A phenylalanine on a strand of the target, dihydrolipoamide dehydrogenase from Zhouia amylolytica, was the landmark of this site, with acidic side chains close by. Every structure and outcome here is a computed prediction, and none comes from a binding experiment.

Target sequence: MKKLFYLVVFSFVIISCEGEQGPPGQDGQDGQDGQMIKPQAVEVTVDLRGVNGYYEFLEYPDGVSVEESDVIMAFQKVVYGVNGEYIWEPLPRILFGNSYTYSYLYDYDPAVISFFIDGSNDWRSHMTEEMNAGLIFRYVIIPTELIQGVDTTNYDSIMQTLNIKEIKSLN

Starting 75-residue minibinder: RIRRFTFPIPSPSPGGDPYLIVVIIEIVDDPGNRRVVAVEAFDPAGDDDPLDDPDVRREVRPLMRELARELLKER

Predicted starting complex, target first:
Amino acid sequence: MKKLFYLVVFSFVIISCEGEQGPPGQDGQDGQDGQMIKPQAVEVTVDLRGVNGYYEFLEYPDGVSVEESDVIMAFQKVVYGVNGEYIWEPLPRILFGNSYTYSYLYDYDPAVISFFIDGSNDWRSHMTEEMNAGLIFRYVIIPTELIQGVDTTNYDSIMQTLNIKEIKSLN
Amino acid sequence: RIRRFTFPIPSPSPGGDPYLIVVIIEIVDDPGNRRVVAVEAFDPAGDDDPLDDPDVRREVRPLMRELARELLKER
Repeated sequence: MKKLFYLVVFSFVIISCEGEQGPPGQDGQDGQDGQMIKPQAVEVTVDLRGVNGYYEFLEYPDGVSVEESDVIMAFQKVVYGVNGEYIWEPLPRILFGNSYTYSYLYDYDPAVISFFIDGSNDWRSHMTEEMNAGLIFRYVIIPTELIQGVDTTNYDSIMQTLNIKEIKSLN
Repeated sequence: RIRRFTFPIPSPSPGGDPYLIVVIIEIVDDPGNRRVVAVEAFDPAGDDDPLDDPDVRREVRPLMRELARELLKER
């Protein structure tokens, strides 16, 4: 009985909900599969201040669609040097004060992506304008068909491996 | 244009009045045009800022996501 049910479920998944509906699009198939199997990157600038509850949601830009099976990896621009050197640090980005922590965080569904700050203890009383304003994030929408073999915690690796050339700007 | 939304959140005190979360959204004409302008929480007893409580913040996050989804249906 369980084996028969397993076969029926397996057949149903293969026939009716084939997310792998085409050949591997990333091997140079440019037509219909290229449009349906294409990673996208978006840059946004947001403020996460006490007045807005350290929270913002964003619609996806025109021409960007997110499916339930997609994976979104987000990164924050972090400037380290006086000459404007920077890196893209992955979210969640967790920071430690003397007696508190705070983190830059995100969540998403097919309709929206949200960015926010949360932390421990009295973290809200330690926030500064630099921590809260003009925050620059990038997020990469990765179709599930392309996720294998990608180092999703490394921004440069994602962009190079998936050959992402265009970064859309929301603001 | 400014939209205001109010959500009750149960008080941690048995029988207490709910906290009120007020969210204010600015709507502008351009794409990507909704932004959270204010999030305020009110304890009817007036003693503390409810948003200092991590349990309150955890309850507010799902409400914010649901709000965002409802606003998108209006497009």

That residue, Phe57, was covered by the binder's second and third strands and its helix. The helix also formed salt bridges to target aspartates, while an acidic binder loop met the target's Arg124. Each step was compared with the parent sequence, meaning the best design up to then.

The first step, Arg65Lys in the helix, left predicted binding about the same and was not kept. Lysine preserved the salt bridge to the target's Asp107 and, in a shifted pose, added a hydrogen bond to the Tyr108 backbone and packing on Asp109. Either cation apparently suited this acidic patch.

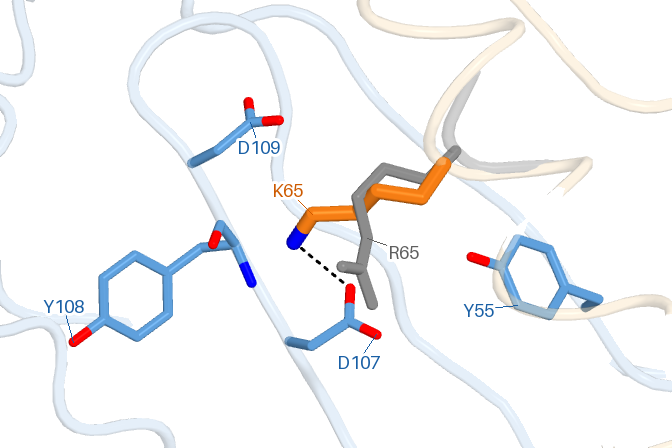
Arg65Lys near Asp107, Tyr108 and Asp109, with the old side chain gray, the new one orange and target residues blue. Dashes in these pictures mark polar contacts in a single prediction; the text goes by what most predictions agree on, which may be fewer bonds.

With Leu51Val in the binder's loop, computed binding went down sharply. Leucine had hydrogen-bonded through its backbone to the target's Arg124, but the variant could not be placed reliably. Valine has the same backbone groups, so its branching near the main chain may have disturbed the loop's shape.

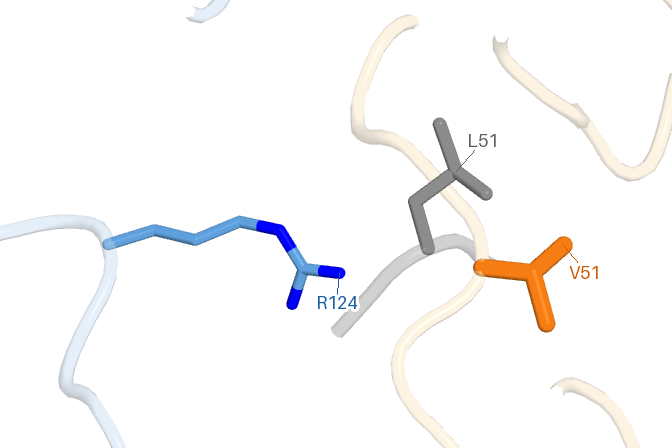
Leu51Val beside the target's Arg124.

Arg65Tyr came out far behind in the prediction. Arginine had paired with the target's Asp107, whereas tyrosine yielded no trustworthy complex. Since lysine was tolerated, lost charge or the rigid ring's bulk was the likely cause.

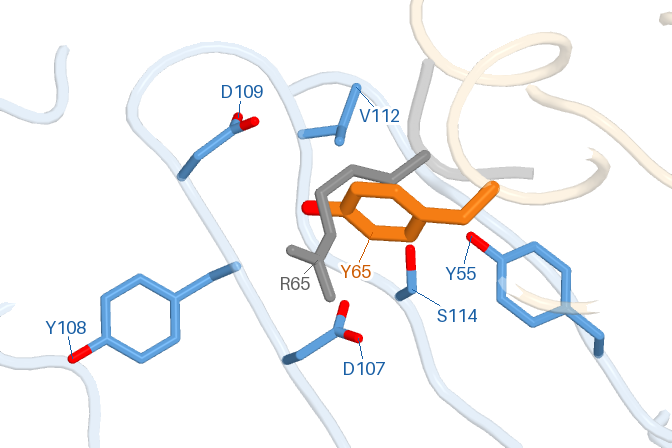
Arg65Tyr laid onto the earlier pose, near the target's Asp107, Asp109 and Val112.

Predicted affinity increased with Arg34Leu on the third strand, which became the parent sequence. The pose shifted and the salt bridge to the target's Glu59 disappeared, while packing on Phe57 remained. A compact hydrophobic side chain against that ring was apparently worth more than the ion pair.

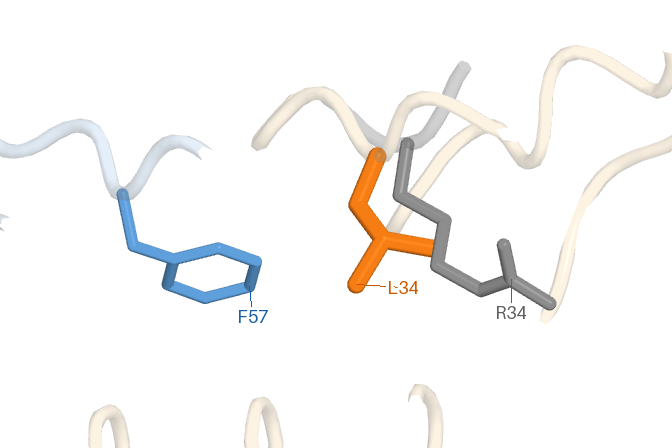
Arg34Leu at the target's Phe57, with the old binder laid onto the new pose.

Ala68Phe in the helix made predicted binding weaker. Phenylalanine kept alanine's contacts with the target's Phe57 and Val112 and added Leu58, but the binder moved. Although its Arg65 reached Phe57, its Ile25 and Leu34 left that ring, and Val36 stopped packing on Glu56. The added bulk probably pushed the strands away.

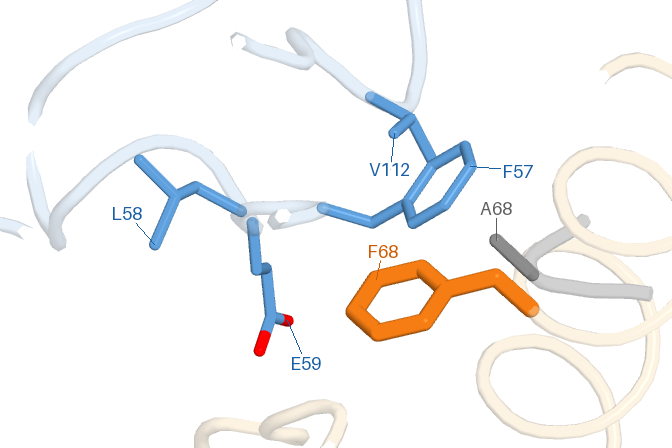
Ala68Phe among the target's Phe57, Leu58, Glu59 and Val112.

Val37Ala on the third strand scored level with the parent sequence and was set aside. The pose shifted, but both side chains only grazed the target's Val51 and Asn52, so there was probably little to lose.

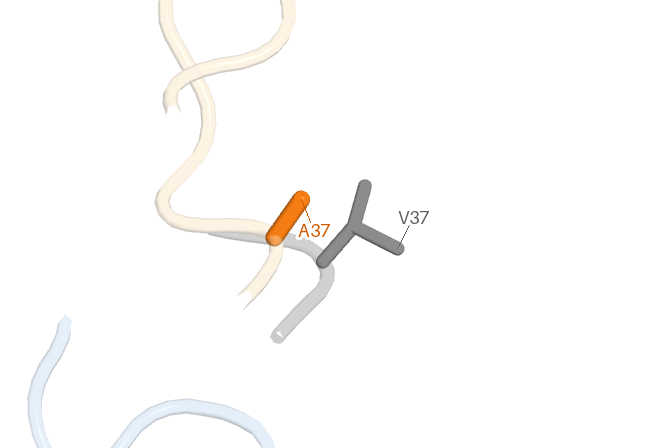
Val37Ala, with no target residue close enough to draw.

Computed binding held steady with Pro8Ala on the first strand, so proline stayed. Neither residue made lasting contact with the target. A shift brought the binder's Arg69 against the target's Ala111, without evident benefit.

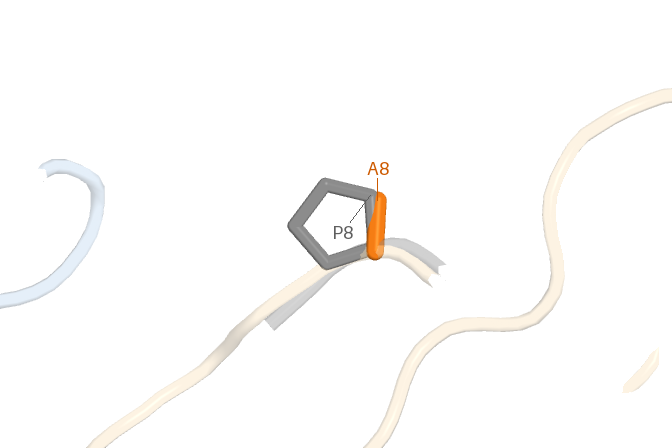
Pro8Ala with the old binder laid onto the new pose and no target residue near enough to draw.

Val36Tyr on the third strand was far inferior by the score. Valine had packed on the target's Asn52, Glu56 and Phe57 and made a backbone hydrogen bond to Glu56. Tyrosine retained only Phe57. As the pose moved, the binder's Ile25 and Leu34 lost Phe57 and Ala68 lost Val112, suggesting that the ring was too large for this snug position.

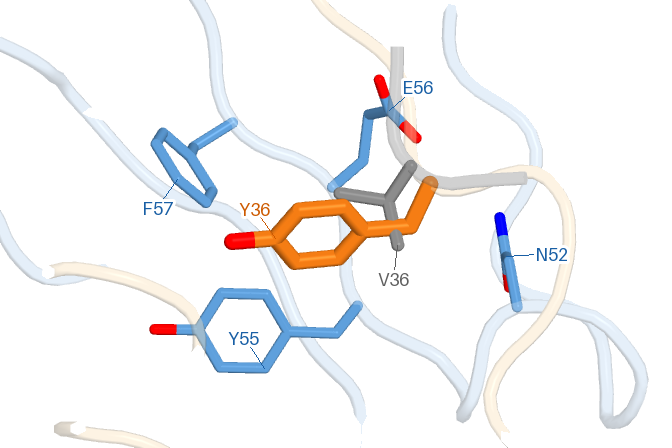
Val36Tyr against the target's Asn52, Tyr55, Glu56 and Phe57.

Predicted affinity decreased with Ile9Thr on the first strand. The pose changed, but neither residue touched the target consistently, so the contacts did not explain the loss.

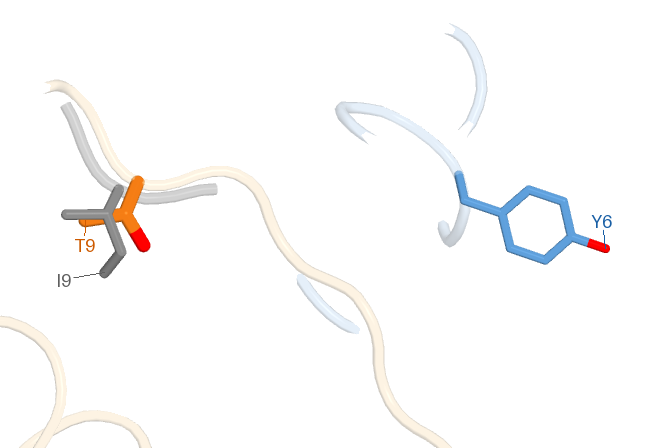
Ile9Thr, with the target's Tyr6 drawn.

Phe5His, on the same strand, made little difference to predicted binding and was dropped. Neither ring had a stable target partner, although the shifted pose let the binder's Pro31 pack on the target's Asp62.

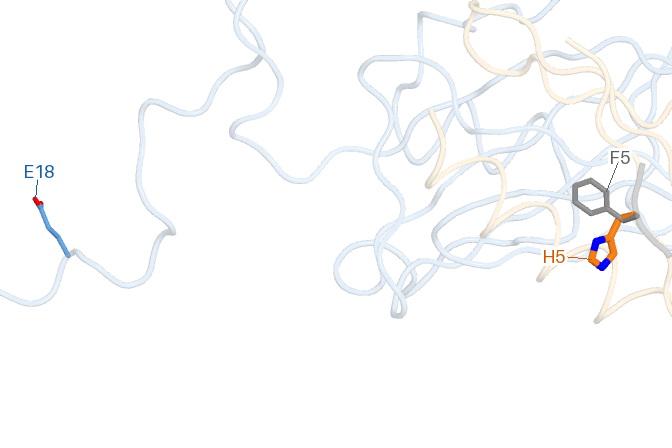
Phe5His, with the target's Glu18 drawn.

Arg35Ser on the third strand came out ahead in the prediction and joined Leu34 in the parent sequence. Arginine had merely brushed the target's Glu56, whereas serine hydrogen-bonded to it. The binder's Ile27 also replaced Ile25 on Phe57, and Val36 stopped packing on Glu56. A short, well-placed donor seemingly served better than a long, loosely engaged cation.

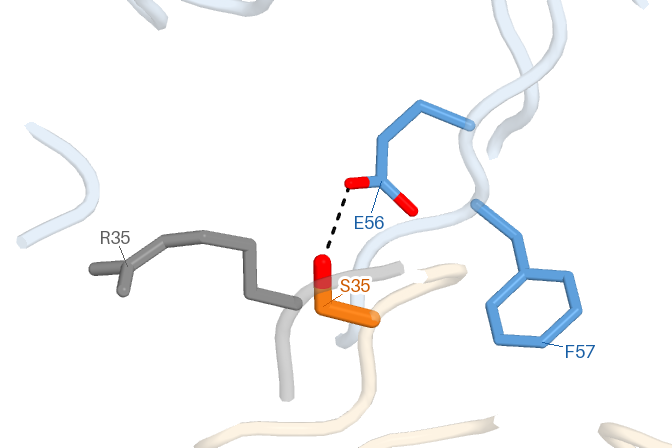
Arg35Ser beside the target's Glu56 and Phe57.

Arg69Glu in the helix left predicted affinity roughly unchanged and was not adopted. A salt bridge to the target's Asp109 became a pairing of like charges, and the pose shifted. Tolerance of that reversal suggested that the bridge contributed little, as is common for ion pairs exposed to water.

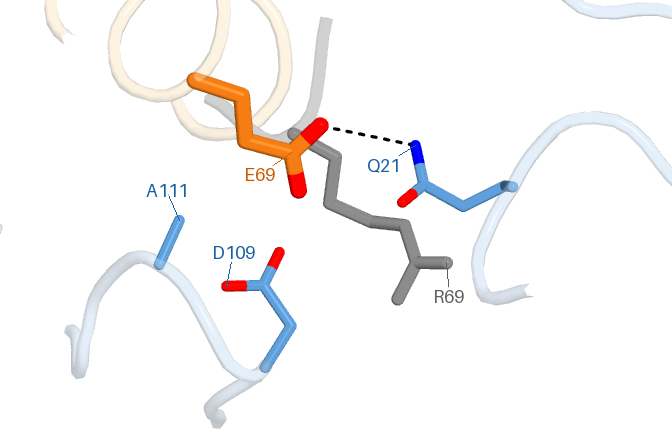
Arg69Glu near the target's Asp109, Ala111 and Gln21.

On the parent sequence now carrying Ser35, Ala68Phe lowered computed binding. The ring added the target's Leu58 and Glu59 to alanine's Phe57 and Val112 contacts, but the pose shifted and the binder's Asn33 lost its backbone hydrogen bond to Glu59. Local gains again seemed to come at the neighboring strand's expense.

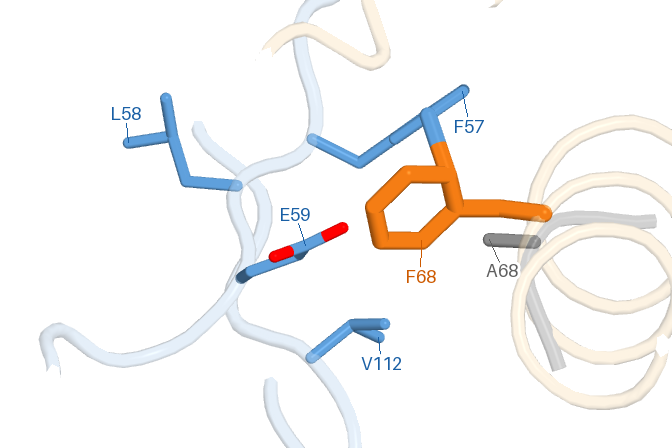
Ala68Phe with the target's Phe57, Leu58, Glu59 and Val112.

The next step combined Phe7Ile, Ala38Arg, Met64Leu and Arg65Lys; predicted binding was stronger, and all four were carried forward. Position 7 on the first strand stayed clear of the target, and position 38 on the third still only skimmed its Val51 and Asn52. In the helix, Leu64 packed on the target's Tyr55 as methionine had. Lys65 kept the Asp107 salt bridge and Val112 contact, while trading packing on Asp107 for Asp109. No single substitution could be credited, and Arg65Lys alone had been neutral in the starting design.

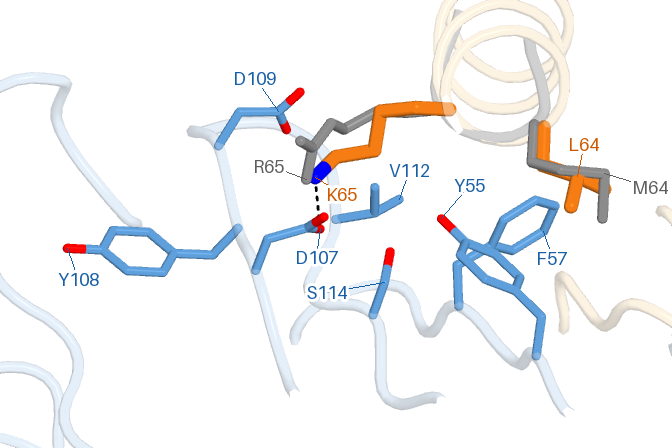
Arg65Lys and Met64Leu near the target's Tyr55, Asp107, Asp109 and Val112.

Leu72Arg in the helix tied approximately with the parent sequence in the prediction, so leucine remained. Arginine still packed on the target's Ala111 and turned a packing contact with Glu59 into a salt bridge. However, the binder's Asn33 and Leu34 lost their backbone hydrogen bonds to Glu59, which may have cancelled any gain.

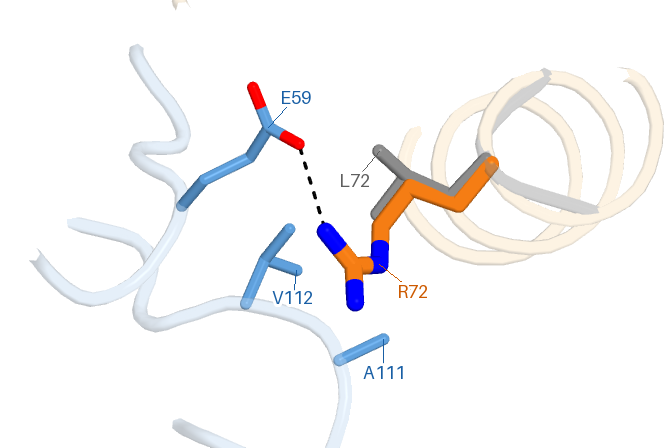
Leu72Arg near the target's Glu59, Ala111 and Val112, with the old binder laid onto the new pose.

Predicted affinity decreased steeply when Ala68Phe was tried on this parent sequence. Like alanine, the ring touched the target's Phe57 and Val112. The binder's Leu64 and Lys65 gained Phe57, but Ile27 and Leu34 lost it, and Asn33 lost its hydrogen bond to Glu59. In all three backgrounds, crowding here appeared to dislodge the strands.

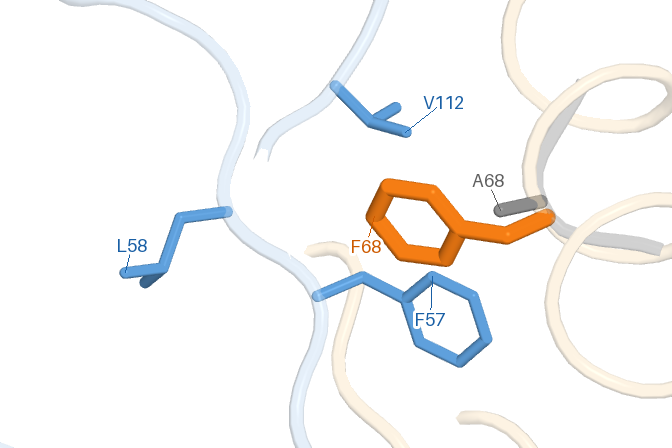
Ala68Phe near the target's Phe57, Leu58 and Val112, with the old binder laid onto the new pose.

The best design overall carried Phe7Ile, Arg34Leu, Arg35Ser, Ala38Arg, Met64Leu and Arg65Lys. Its predicted binding was far stronger than that of the starting design, and its interface was modelled with confidence.

Final sequence: RIRRFTIPIPSPSPGGDPYLIVVIIEIVDDPGNLSVVRVEAFDPAGDDDPLDDPDVRREVRPLLKELARELLKER

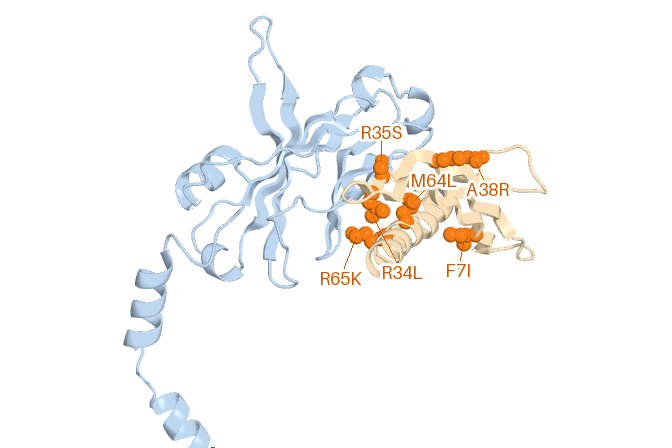
The final complex, with the target pale blue, the binder pale orange and side chains that differ from the start as orange spheres.

For this target, the predictions favored a close aliphatic fit around its Phe57, supplied by the binder's Ile27, Leu34, Val36 and a small Ala68. Aromatic replacements at 36 or 68 were best avoided. Along the target's strand, they favored a short hydrogen-bond donor at binder position 35 for Glu56, in a pose with backbone bonds from Asn33 and Leu34 to Glu59, Val36 to Glu56, and Val39 to Val51.

Elsewhere, they favored lysine or arginine over tyrosine at binder position 65, facing the target's Asp107, and leucine over valine at 51, facing Arg124. The binder's Asp49 and Asp52 paired with Arg124, its Arg57 and Arg61 with Asp118, and its Arg75 with Glu59, but these positions were never varied. Binder position 64 covered Tyr55 with either leucine or methionine. Salt bridges from positions 34, 69 and 72 appeared dispensable, and the predictions gave no reason to add charge or bulk at the cost of the fit around the target's Phe57.